The target is an SRPBCC family protein from Hoeflea, possibly a single domain of it: MGSRNDAPRPSLKVFVNAAPVAVFSVLSDMENRASFLSSVRRVIKVQPLPVEAGTSVREKRAIGTVFSRSFRIVEYRPPDYIAFSQRWLGLPIRLEITLRDERGGTLVTAHVASYPMAALRPIVRLIAAHWLRQWENDLSDIKRHVEPRANPAWREKLQDRQSSGPSGGSRRPSK

The starting binder is a 64-residue minibinder: MEFYSEEELREIYESMLRRLRKMYERGGGVDPEEFREQEASAREIYRDIVEENRRRIEEYRRRR

The two are predicted to dock like this:
């Protein structure tokens, strides 16, 4: 009876070849989710800004049936932890994402944590598996977005834009 | 790991839908459009859960 309750929580891990601050920056970029997540058709609302614990997001999603989904940031600890909460049929579903620095990259661990109601305990792991599969796709999109932008050449291009504008006003000799 | 009968899954799903409808009827926290979106989402997730349960059972039987 109690042994089933001791089973590990459903989780997934993704390694991202970028520093935790870079990964967290994309992971927490709520207004631009449609630009890097294939699962998001558009973001409808993000309030309040800037992003913090308590920020709510409403978006149209595009995987399976197109529908609106709302969630809220419930923990916000840059650069290494963020947690989201949403309600599905009155069931609170909490997604917890930990970022750990590993050799200059980031190990991203996502857990689905639910606060079970007794009636749902038989299927809570299947529900969690469904949500984790959606997150696996999203984390893969985040990885594809972050890794090229963490490249030193990308950083130099961004810095040139800030300091000198678009025309070829760079006068620095390469050293 | 854990397997469920499909009757058990259906009974849980139908119970949740009845609960959602009662919440809507009492005016407790959902508008009609949100109710319809939640009901559609529940149907899609239920189908996924049934398919995943079948997949786990079949994989377990094939491993022996």

The site joins a helical stretch of the target, bearing Ile123, Leu126, Ile127, His130 and Arg133, to strands carrying Arg58, Phe67, Ser68 and Trp88, with Leu89 in an adjoining loop. The binder meets it with two helices and an N-terminal loop. All structures and effects described here are computed predictions rather than measurements. Each design is compared with the parent sequence, the best obtained up to that point.

## Position 44

With leucine in place of Glu44, in the second helix, the binder is predicted to bind worse. The glutamate only grazes target Thr65 and the mutant cannot be placed reliably, so the contacts leave the loss unexplained.

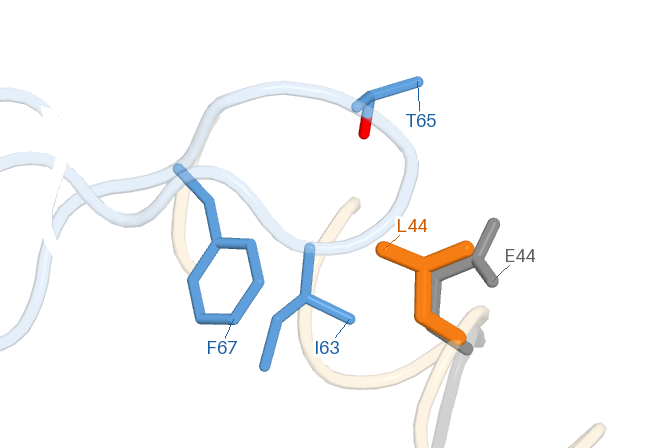
Leucine in place of Glu44 near target Thr65 and Phe67, with the old side chain gray, the new one orange and target residues blue. Only one of the repeated predictions is pictured each time, with dashes for its possible hydrogen bonds; only those that persist from model to model count as bonds in the text.

## Position 45

Leucine in place of Ile45, also in the second helix, is predicted to be tolerated. It keeps target Trp88 and His130 and trades Trp131 for Ile127, suggesting that this largely nonpolar patch accepts more than one aliphatic shape. Without a gain, the parent sequence stays.

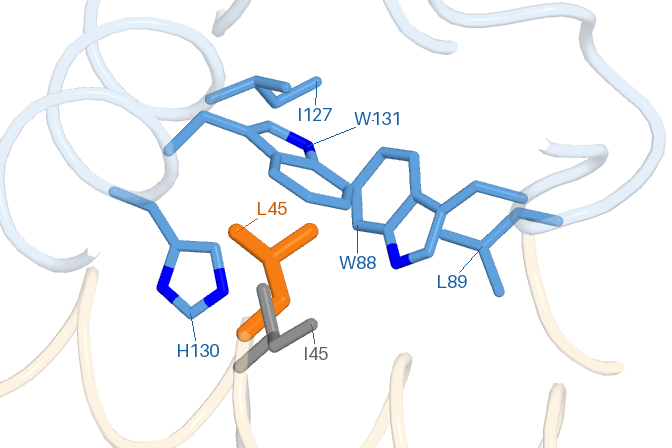
Leucine in place of Ile45, with target Trp88, Ile127, His130 and Trp131.

## Positions 2 and 12

The modelled interaction gets weaker with aspartate in place of Glu2 and alanine in place of Ile12. No dependable pose emerges. Glu2 has no lasting contact, whereas Ile12, in the first helix, rests on target Pro122 and Ile123. Lost hydrophobic packing is a plausible cause, though neither mutation is tested alone.

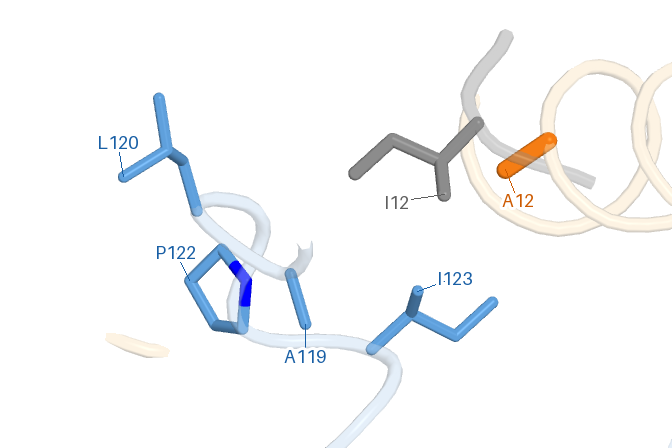
Alanine in place of Ile12, near target Pro122 and Ile123.

## Positions 45 and 52

Leucine in place of Ile45, paired with lysine in place of Glu52, is predicted to be damaging and leaves the binding mode uncertain. Since the leucine alone is neutral, suspicion falls on the lysine. Glu52 forms a salt bridge with target Arg133, and reversing its charge would turn attraction into repulsion.

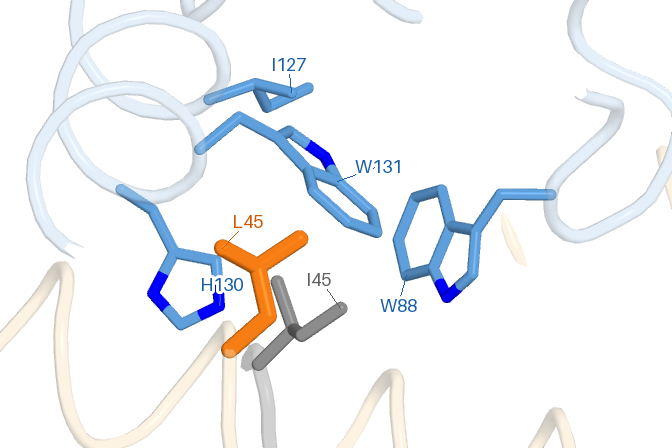
Leucine in place of Ile45, beside target Trp88, Ile127, His130 and Trp131.

## Positions 2, 4 and 45

Predicted binding is essentially unchanged by lysine in place of Glu2, aspartate in place of Tyr4 and valine in place of Ile45, and the design is not retained. Position 4 loses its hold on target Pro122, Ile123 and Leu126, while valine keeps Trp88 and His130. Binder Arg19 and Met23 gain contacts with target Leu89, which may compensate.

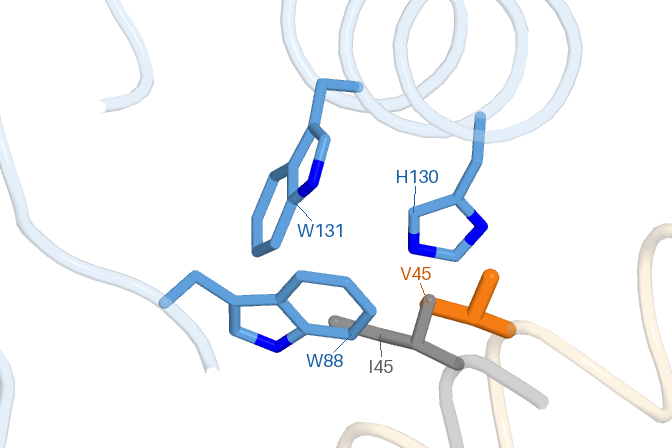
Valine in place of Ile45, with target Trp88, His130 and Trp131.

## Positions 25, 37 and 45

A design with arginine in place of Glu25, aspartate in place of Glu37 and valine in place of Ile45 is predicted to bind better, and becomes the parent sequence. Position 25 stays off the interface, and valine again sits on target Trp88 and His130. The shorter Asp37 preserves the salt bridge to target Arg58 while adding packing and a backbone hydrogen bond at Ser68. That may explain the gain, but no mutation is isolated.

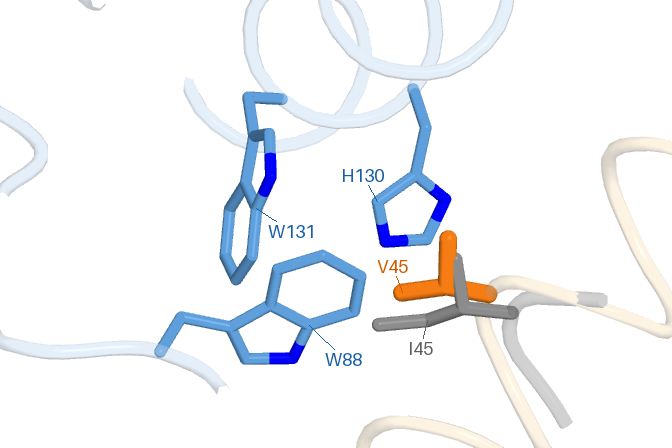
Valine in place of Ile45, near target Trp88, His130 and Trp131.

## Positions 42, 44 and 45

The modelled interaction gets much weaker with isoleucine in place of Ala42, leucine in place of Glu44 and histidine in place of Val45. The complex is too uncertain to assign blame. Isoleucine may crowd target Leu89, leucine cannot reproduce a side-chain hydrogen bond to the Thr65 backbone, and histidine brings a polar ring against Trp88.

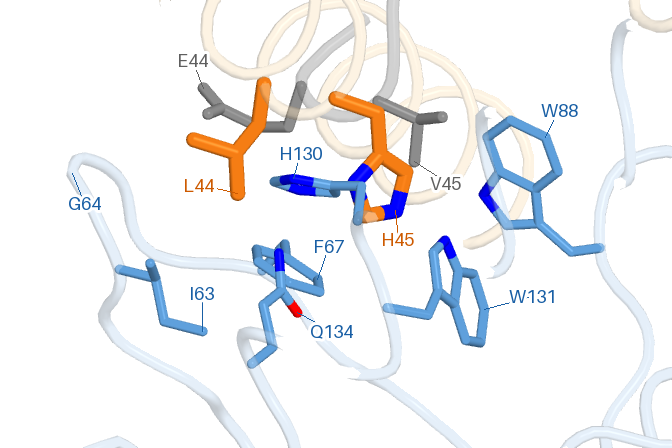
Histidine in place of Val45 and leucine in place of Glu44, with target Phe67, Trp88 and His130.

## Position 38

Tryptophan in place of Gln38 is by itself predicted to be severely damaging. In this parent sequence, the glutamine reaches from the second helix to hydrogen-bond with the backbone of target Arg87 and Leu89. The mutant has no reliable pose, but a bulky, mostly nonpolar group probably fits poorly beside this backbone.

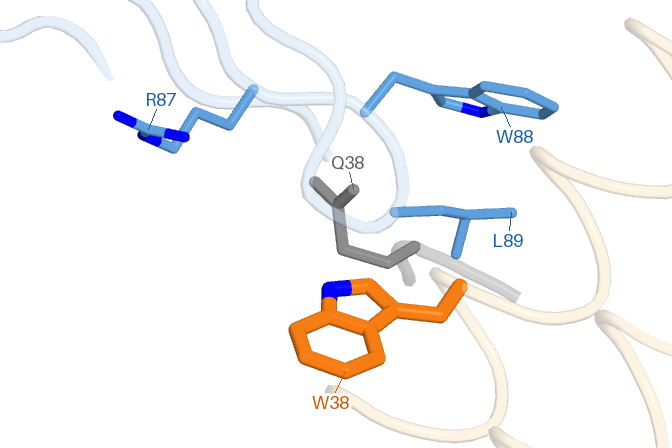
Tryptophan in place of Gln38, beside target Arg87, Trp88 and Leu89.

## Positions 33, 38 and 47

With tryptophan in place of Glu33, leucine in place of Gln38 and glutamine in place of Arg47, the binder is predicted to bind far worse. Its placement is unresolved. Glu33 and Arg47 only brush target Arg58 and Thr65, respectively, so a nonpolar residue at position 38 is again a likely, though unproven, cause.

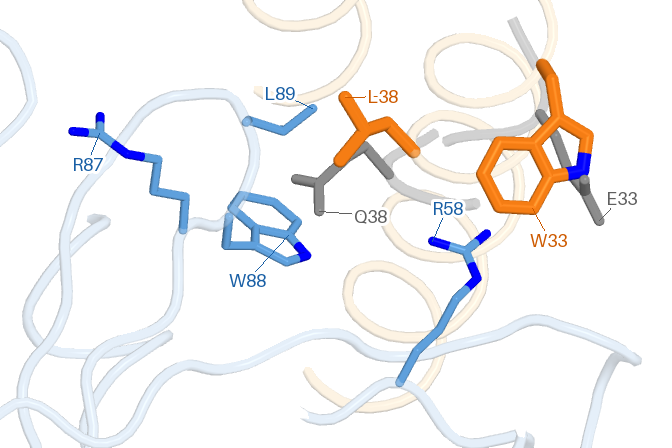
Leucine in place of Gln38 and tryptophan in place of Glu33, with target Arg58, Arg87 and Leu89.

## Positions 44 and 52

Leucine in place of Glu44, combined with arginine in place of Glu52, weakens the modelled interaction. Leucine lies against target Thr65 without the glutamate's hydrogen bond. Position 52 moves from target Leu126 to Arg133, bringing two positive charges together. Both changes could contribute.

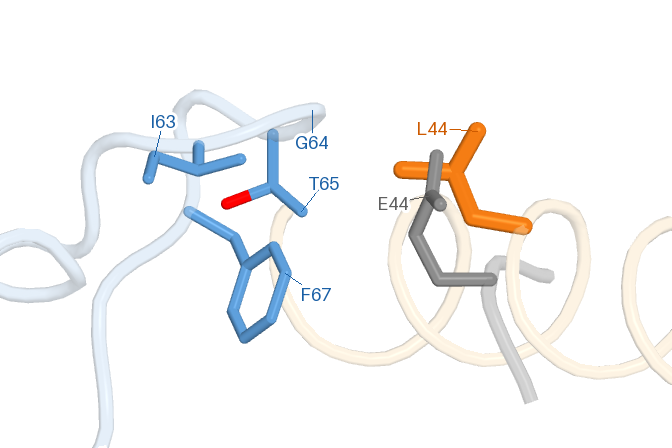
Leucine in place of Glu44, near target Thr65 and Phe67.

## Positions 49, 52 and 56

Aspartate in place of Ile49, phenylalanine in place of Glu52 and serine in place of Arg56 are together predicted to be very damaging. No credible pose remains. Ile49 normally covers target Leu126 and Ile127, where burying a charge should be costly, but the other mutations, which also face Leu126, may share responsibility.

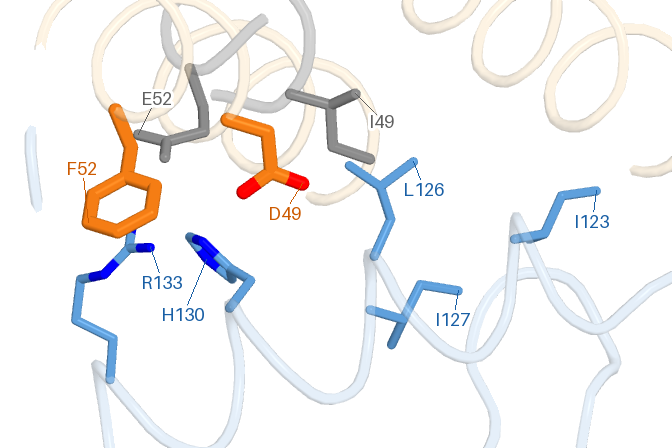
Aspartate in place of Ile49 and phenylalanine in place of Glu52, with target Leu126, Ile127 and Arg133.

## Positions 19 and 37

The binder is predicted to bind worse with lysine in place of Arg19 and phenylalanine in place of Asp37. Lysine settles against target Met117, and phenylalanine against Phe67, Ser68 and Arg69. This packing apparently cannot replace the aspartate's salt bridge and hydrogen bond. Binder Ser41 also loses touch with target Phe67.

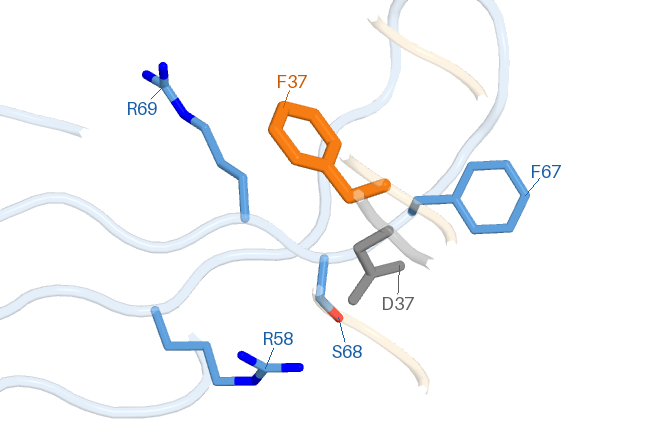
Phenylalanine in place of Asp37, with target Arg58, Phe67, Ser68 and Arg69.

## Position 37

For leucine in place of Asp37, the modelled interaction gets weaker. Leucine scarcely reaches target Ser68, the Arg58 salt bridge disappears, and binder Ser41 again leaves target Phe67. As a lone mutation, it supports the inference that this polar strand surface prefers a carboxylate.

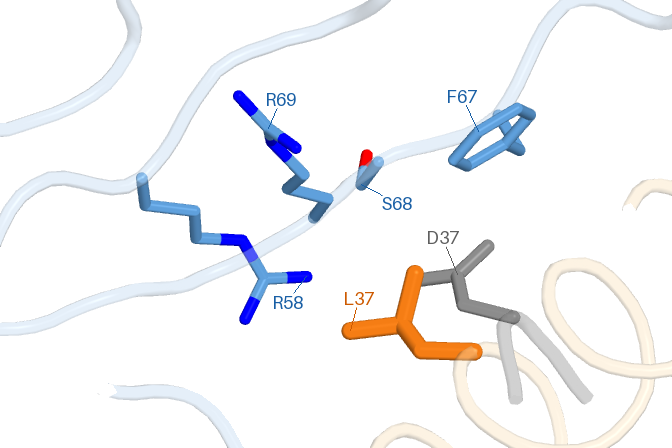
Leucine in place of Asp37, near target Arg58, Phe67 and Ser68.

## Position 16

Histidine in place of Met16, in the first helix, is predicted to be advantageous and is carried forward. Like methionine it lies against target Leu89, but it also hydrogen-bonds to that residue's backbone, probably a better match for a loop offering both nonpolar and polar surfaces. The pose shifts: binder Glu44 meets target Phe67 and binder Val45 meets target Leu89, while Gln38 of the binder gives up its Leu89 hydrogen bond.

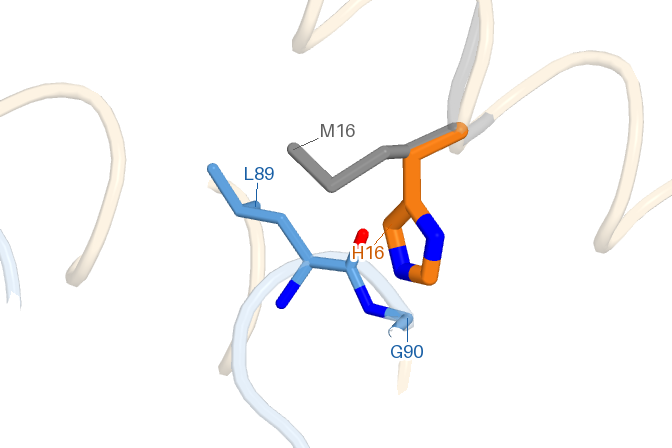
Histidine in place of Met16 beside target Leu89 and Gly90, with the old binder superimposed on the new pose.

## Positions 12, 19 and 56

With leucine in place of Ile12, methionine in place of Arg19 and phenylalanine in place of Arg56, predicted binding is much worse. Leucine keeps target Ile123, methionine finds Leu120, and phenylalanine removes a positive charge near Arg125. These local changes look harmless, but the binder repositions, and its Asp37 and Asp48 lose hydrogen bonds to target Ser68 and His130. The cost may lie there.

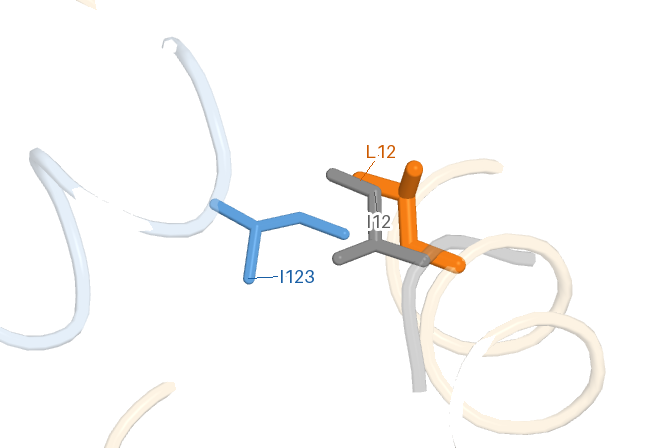
Leucine in place of Ile12 beside target Ile123, with the old binder superimposed on the new pose.

## Positions 23 and 54

The modelled interaction gets stronger with glutamate in place of Met23 and lysine in place of Arg54, and both are kept. Neither position touches the target consistently before or after, so direct contacts do not explain the improvement.

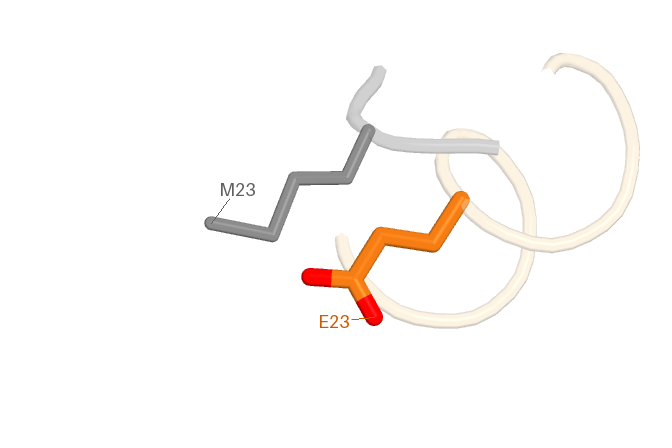
Glutamate in place of Met23, with no target residue near enough to show.

## Positions 15, 38 and 52

A design with isoleucine in place of Ser15, phenylalanine in place of Gln38 and glutamine in place of Glu52 is predicted to bind far worse. Its pose is undetermined. Glutamine cannot keep the salt bridge to target Arg133. Ser15 and Gln38 have no persistent contact in this parent sequence, so any harm from phenylalanine may reflect bulk more than lost bonds.

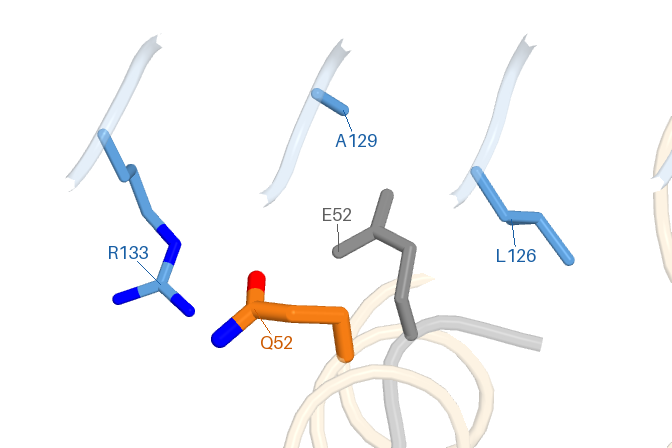
Glutamine in place of Glu52, with target Leu126, Ala129 and Arg133.

## What the predictions favor

The best design carries His16, Glu23, Arg25, Asp37, Val45 and Lys54, and is predicted to bind far better than the starting binder, with a confidently modelled interface: MEFYSEEELREIYESHLRRLRKEYRRGGGVDPEEFRDQEASAREVYRDIVEENKRRIEEYRRRR

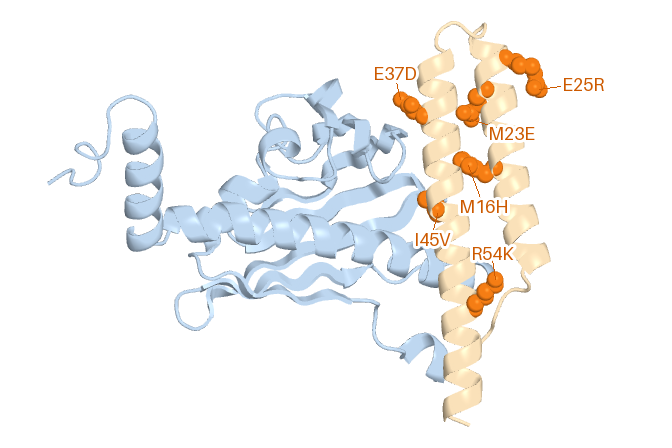
The final complex, with the target pale blue, the binder pale orange and side chains that differ from the start as orange spheres.

The predictions favor an aliphatic center flanked by acidic residues. Binder position 45 accepts valine, leucine or isoleucine against target Trp88 and His130. Binder Ile49 covers target Leu126 and Ile127, and binder Ile12 covers target Ile123. At position 16, histidine is preferred to methionine beside target Leu89.

On one flank, binder Glu33 and Asp37 finally pair with target Lys60, and binder Glu34 with target Arg58. On the other, binder Asp48 and Glu52 pair with target Arg133. The acids at positions 37 and 52 appear especially worth keeping, although position 52 is only ever changed alongside others.

The predictions discourage hydrophobic replacements for binder Asp37, Gln38 and Glu44. Less certainly, because the evidence comes from combined mutations, they also argue against a positive charge at position 52, a charge at 49 and a shortened side chain at 12.